Engineer: The target is a DUF5655 domain-containing protein from Alphaproteobacteria: MTDSAEASLELIIERIEREYSNFSVSSRWGRRQLMLDRKMFATFSELDMSFKLGEDQLRQAYSIDGAETWNPKGRKNPPRSWVMVPVSQNRHWMPLALEAAEYLSKSGS

The starting design is an 89-residue minibinder: QESNVDFSKLSEDERFAIKFFAYYLADKLGDKGKKILKYFPDEEFSEEQYLAFSEEQHKKIAKFAVEVIKTKGSGKAAKEVLELYKEIQ

Folding the sequences together gives this model.
Amino acid sequence: MTDSAEASLELIIERIEREYSNFSVSSRWGRRQLMLDRKMFATFSELDMSFKLGEDQLRQAYSIDGAETWNPKGRKNPPRSWVMVPVSQNRHWMPLALEAAEYLSKSGS
Amino acid sequence: QESNVDFSKLSEDERFAIKFFAYYLADKLGDKGKKILKYFPDEEFSEEQYLAFSEEQHKKIAKFAVEVIKTKGSGKAAKEVLELYKEIQ
Repeated sequence: MTDSAEASLELIIERIEREYSNFSVSSRWGRRQLMLDRKMFATFSELDMSFKLGEDQLRQAYSIDGAETWNPKGRKNPPRSWVMVPVSQNRHWMPLALEAAEYLSKSGS
Repeated sequence: QESNVDFSKLSEDERFAIKFFAYYLADKLGDKGKKILKYFPDEEFSEEQYLAFSEEQHKKIAKFAVEVIKTKGSGKAAKEVLELYKEIQ
């Protein structure tokens, strides 16, 4: 696995494309968003990735060093079920992306 | 009620920016801005997608959306949206 955030993202995209025919990547306005049927389950920057997870996996993700509730606007009531994982922990990005895709896939059925 | 923006003539980026802009107004103006969301219904666009962008990106997308509305918008909705944007400036 490379150390670059972009290389990690490319491997994640390749992996998810093989499994989900309804997967797409939005690259609008400098932001990459990973989608199933146009619903976002993860978003990427060179500093971090953030993932929407079910309750159990969200709780487990908080054990990752540097992981935080995703709260980009600093609000009292941030979006629920989202975790941000810094690029320093990008070895965790692939399994989290797969968990987020599965979670979204099951909530749509 | 064709006084609203005609989405059939917009590119995907323009449509995205218009939907994004409705959330931008709601974010910046609260209840006053939220009234605009009724002119731009879209179940596929989410507040979370909006929140994923940085404050600088918010401003860039909003400026693009304003230009789309100025050039391609008409009627009450377009006028109201542009007036609300002035309040943020």

Where do they meet?

Analyst: All structures and outcomes here are model predictions, not experimental findings. The site spans strands and loops rich in positive charge, including target R28, R31, R38, K73 and R75. The binder faces it with helices 1, 3 and 4, forming salt bridges, while its F16, I61 and F64 gather around target W29.

Engineer: What happens with E12D and Y50Q? Binder E12 grazes target R28 and R38, and Y50 grazes target K73.

Analyst: The pair is predicted to be harmless, but brings no gain and is dropped. Both new residues stay peripheral. Binder E47 and E55 lose salt bridges while F53 gains a backbone hydrogen bond to target K73, perhaps offsetting the loss.

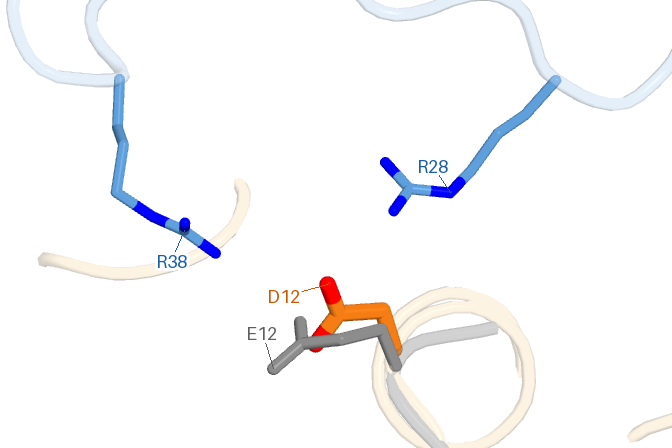
E12D beside target R28 and R38, with the old side chain gray, the new one orange and target residues blue. These views use one predicted model apiece and draw its polar contacts as dashes; the description keeps to bonds found in a majority of the models.

Engineer: And Q49M with F53Y? In helix 3, Q49 meets target M40 and hydrogen-bonds through its backbone to target Q33. Loop residue F53 rests on target R31.

Analyst: This is predicted to strengthen binding and becomes the working design. M49 lies against target Q33 and M40. Y53 contacts target W29 and R31 and hydrogen-bonds to the backbone of R28. Tyrosine plausibly suits this spot by keeping the ring and adding a hydroxyl.

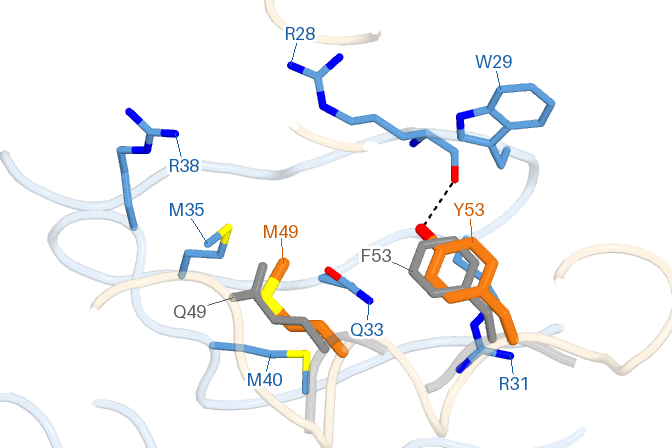
F53Y and Q49M among target R28, W29, R31, Q33 and M40.

Engineer: What about M49Q, at that contact with target Q33 and M40, plus N4D in a loop off the interface?

Analyst: Predicted binding is about the same, so M49 stays. Glutamine touches the same residues and hydrogen-bonds to target Q33. Since either side chain serves, F53Y probably supplies the previous round's gain.

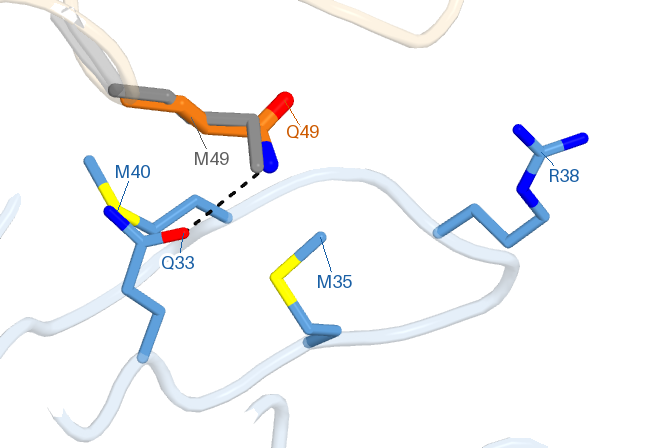
M49Q near target Q33, M35, R38 and M40.

Engineer: How do Q57L and I61M fare in helix 4? Q57 hydrogen-bonds to the backbone of target W29, and I61 leans on that tryptophan.

Analyst: They give a poorer predicted binder. Both new side chains touch W29, but leucine cannot make the hydrogen bond, and binder E48 shifts from target W70 and P79 to K52. The lost bond or methionine's flexibility could be responsible.

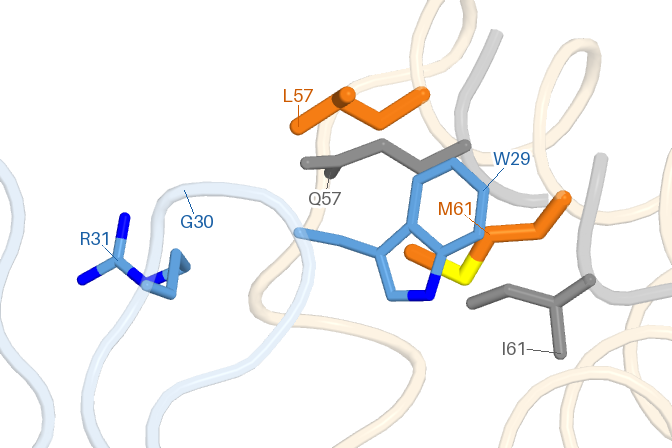
Q57L and I61M beside target W29, G30 and R31.

Engineer: Take E47K with I61L. In helix 3, E47 forms a salt bridge with target R75, while I61 sits on target W29.

Analyst: The combination is predicted to be harmful. K47 finds no lasting partner, and L61 still meets W29. Reversing a charge near arginine is a likely cost, though leucine's different branching may also matter.

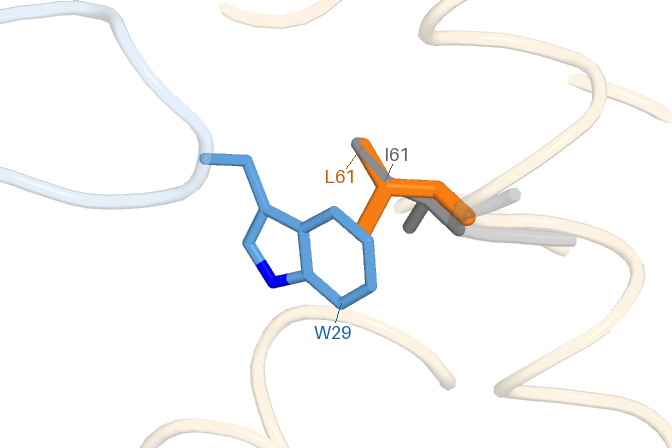
I61L next to target W29.

Engineer: What if I61M, again at target W29, comes with E48I? Binder E48 lies against target W70, P79 and W82.

Analyst: That is predicted to weaken binding. Those contacts all persist, I48 also reaches target M40, and binder Y53 gains a hydrogen bond to target Q33. The contacts don't explain the decline.

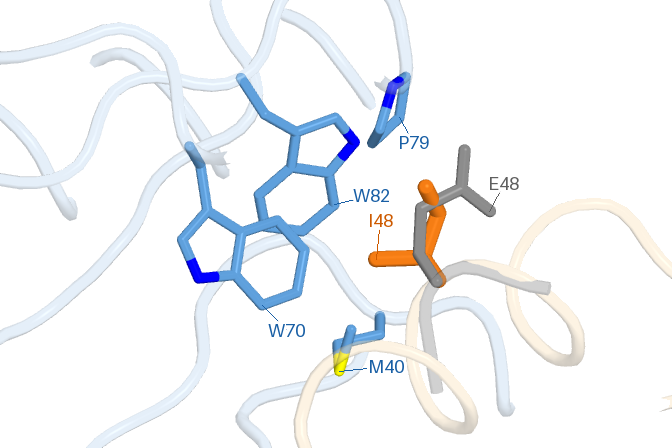
E48I among target M40, W70, P79 and W82.

Engineer: And S54D with I61W? Loop residue S54 has no stable target partner, and I61 has target W29.

Analyst: This is a far poorer predicted binder, with no reliable placement on the target from which to read contacts. Tryptophan may be too bulky beside W29, but S54D cannot be excluded. The working design still carries only Q49M and F53Y.

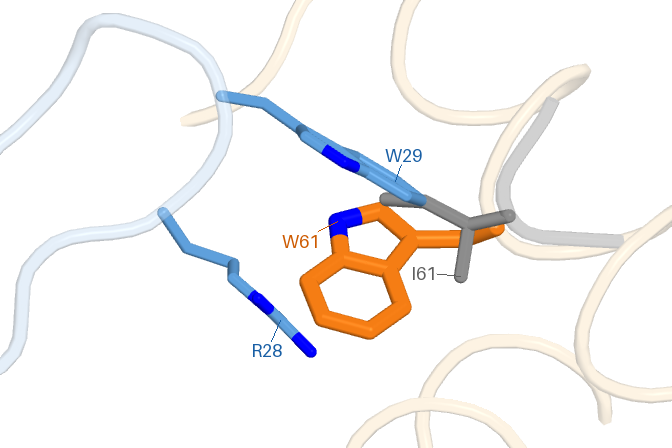
I61W with target R28 and W29.

Engineer: How about Y39A and E55D? Y39, in helix 2, makes no regular contact, and E55, in helix 4, only brushes target K73.

Analyst: Together they are predicted to be helpful, and both are kept. D55 forms a salt bridge with K73, while A39 stays off the interface. The shorter acid may place its charge better, but this round cannot separate the substitutions.

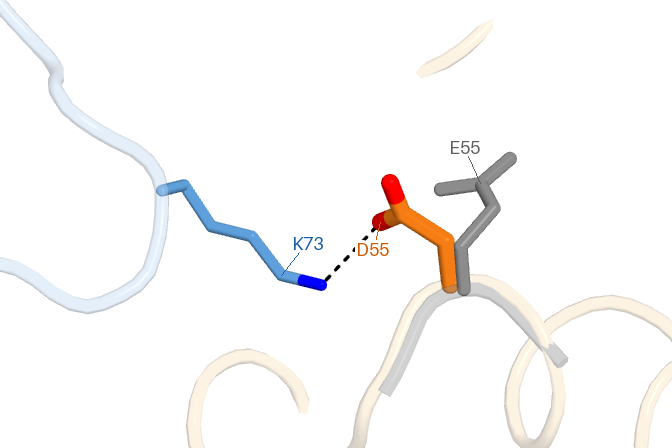
E55D beside target K73.

Engineer: What do E47H and E48A do? E47 pairs with target R75, and E48 rests on target W70, P79 and W82.

Analyst: They are predicted to weaken binding and are discarded. H47 hardly reaches R75, and A48 retains only W82. Lost charge pairing, reduced packing or both could account for it.

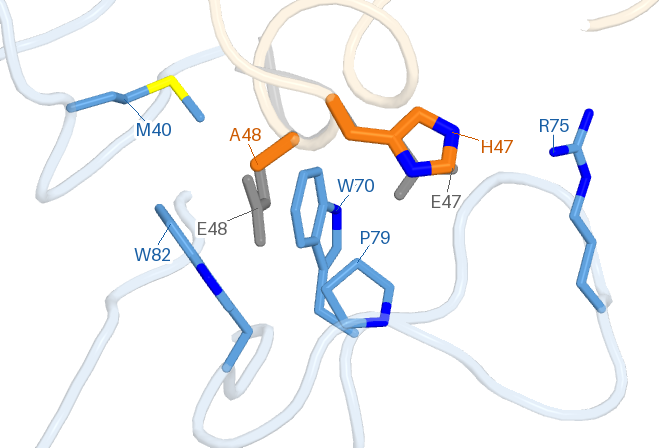
E48A and E47H near target W70, R75, P79 and W82.

Engineer: And H58S alone? That helix 4 histidine presses against target K73 and hydrogen-bonds to it.

Analyst: It makes a better predicted binder and joins the working design. Serine keeps the hydrogen bond without the packing, possibly giving the lysine more room. Binder E48 also trades target W70 and P79 for a salt bridge to K52 and a hydrogen bond to W82. The gain comes despite binder E47 losing its bridge to target R75 and binder K28 approaching that like charge.

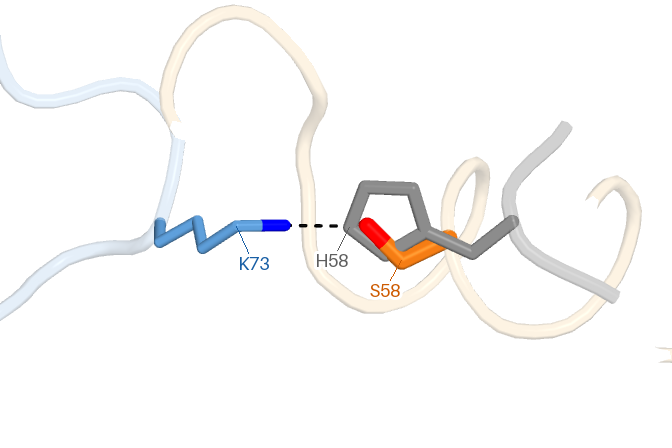
H58S next to target K73.

Engineer: Binder D55 now forms a salt bridge with target R75. What does D55E do?

Analyst: The reversal is predicted to be harmless, and D55 stays. Glutamate makes the same bridge, so acid length seems unimportant in this setting. That leaves open whether Y39A contributes to the earlier gain.

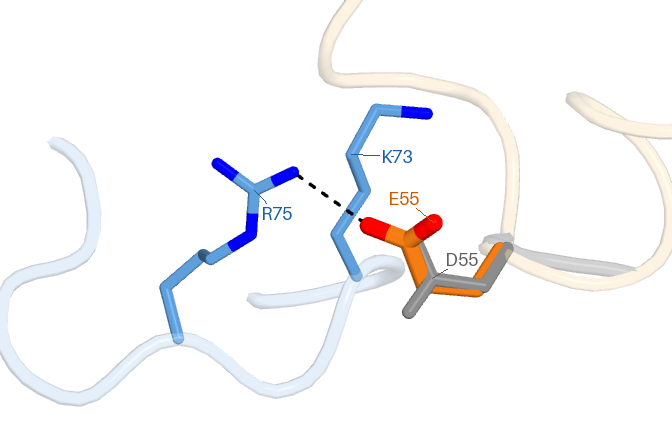
D55E near target K73 and R75.

Engineer: Consider Q57E and A62S in helix 4. Q57 bonds to the backbone of target W29, and A62 has no consistent partner.

Analyst: These are predicted to strengthen binding, and both carry forward. E57 exchanges that hydrogen bond for a salt bridge with target R31. The backbone of binder A52 now hydrogen-bonds to R31 too, and binder Y53 to target Q33. Charge pairing is the likelier cause, since S62 stays off the interface, but neither substitution appears alone.

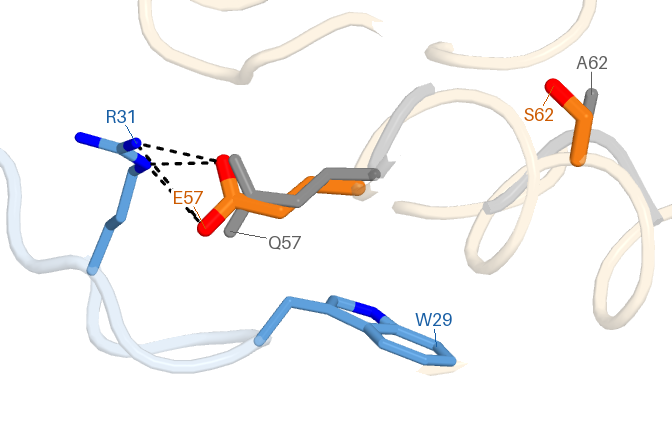
Q57E and A62S with target W29 and R31.

Engineer: What about P41S and G73L, at binder loop positions that don't engage the target?

Analyst: Predicted binding hardly changes, and neither is kept. The new residues find no target partner either, which probably explains the tolerance.

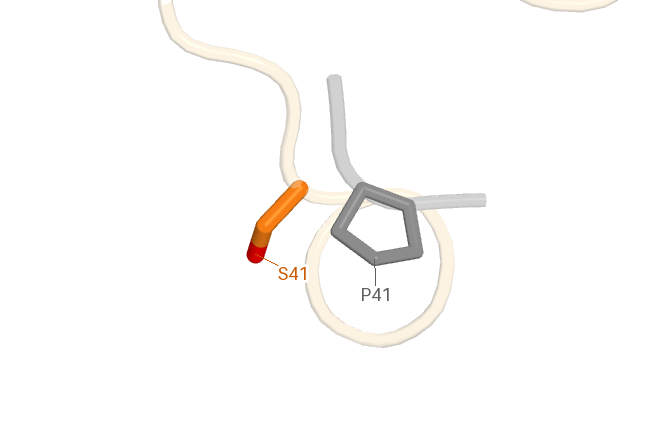
P41S, with no target residue near enough to draw.

Engineer: And P41S with E56K? Binder E56, in helix 4, also lacks a lasting contact.

Analyst: The pair is predicted to be harmless, leaving the working design as it is. Neither new residue engages the target, so the charge reversal presumably falls outside the site.

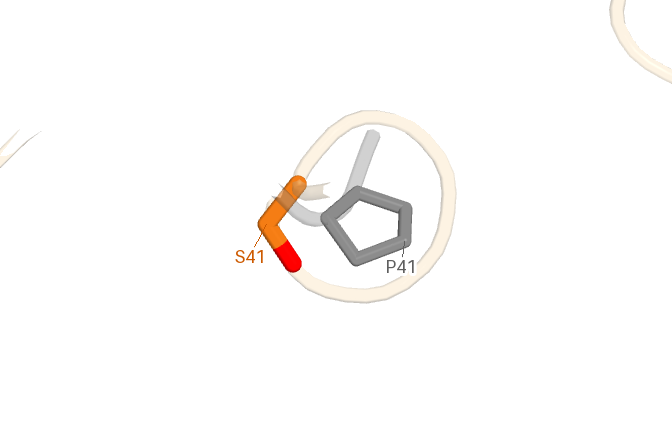
P41S, without any target residue in drawing range.

Engineer: How does V5I fare? That binder loop valine has no regular contact.

Analyst: It is neither a better nor a poorer predicted binder, so valine remains. Isoleucine's extra carbon apparently finds nothing on the target to touch.

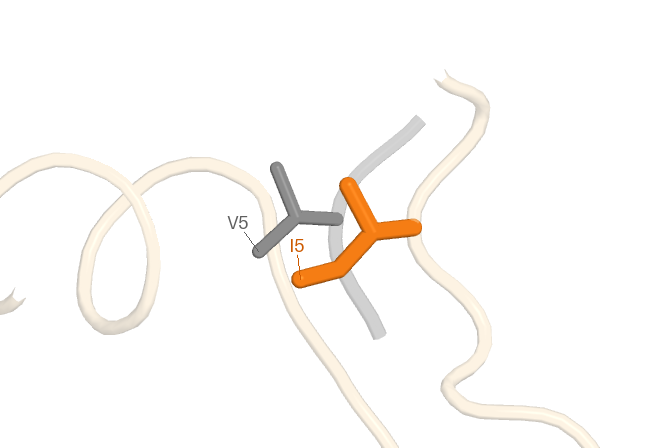
V5I, with no target residue close enough to show.

Engineer: And F20T with Y53L? F20, in helix 1, skims target K73. Y53 lies against target W29 and R31, and hydrogen-bonds to target Q33, the R28 backbone and, through its own backbone, K73.

Analyst: This is predicted to weaken binding greatly. L53 keeps only the backbone bond to K73, and T20 loses contact. Binder M49 leaves target Q33 and M40, and binder L51 leaves K73. New contacts from binder E12 and S54 apparently cannot compensate. Losing tyrosine's ring and hydroxyl is the likely cause, although F20T could disturb the binder's own packing.

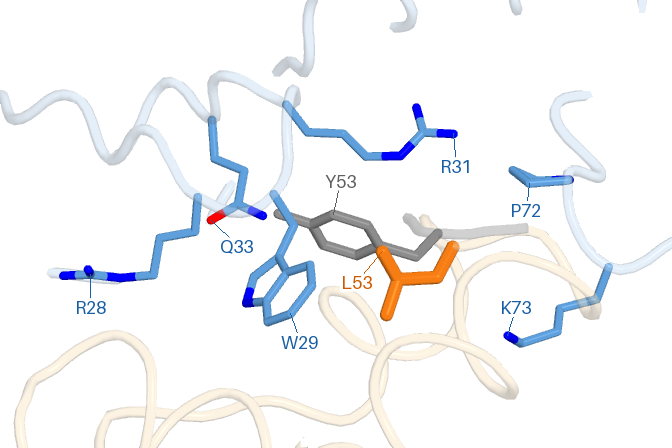
Y53L among target R28, W29, R31, Q33 and K73.

Engineer: Which design is best overall?

Analyst: The one carrying Y39A, Q49M, F53Y, E55D, Q57E, H58S and A62S. It is a far better predicted binder than the start, with a confidently modelled interface: QESNVDFSKLSEDERFAIKFFAYYLADKLGDKGKKILKAFPDEEFSEEMYLAYSDEESKKISKFAVEVIKTKGSGKAAKEVLELYKEIQ

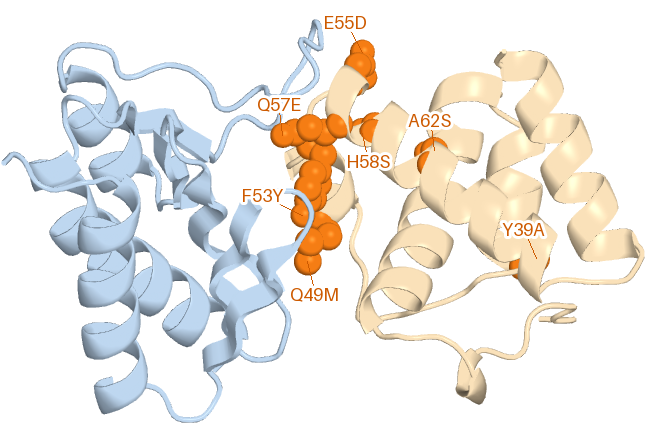
The whole final complex, with the target pale blue, the binder pale orange and side chains that differ from the start as orange spheres.

Engineer: So what does this target want from a binder?

Analyst: The predictions favor acids facing its positive residues: binder D13 at target R28, D27 at R75, E44 at R38, E48 at K52 and E57 at R31. They favor hydrophobic cover for target W29 from binder F16, I61 and F64, with binder L51 and A52 against target P79 and W70. Binder position 53 suits tyrosine, which both packs and hydrogen-bonds, and 58 suits a small polar residue beside target K73. Methionine or glutamine serves at 49, and either acid at 55.

They argue against leucine at binder 53 or 57, removing the acids at 47 and 48, and replacing I61, although each warning rests on paired substitutions. Changes confined to positions off the interface are predicted to do little.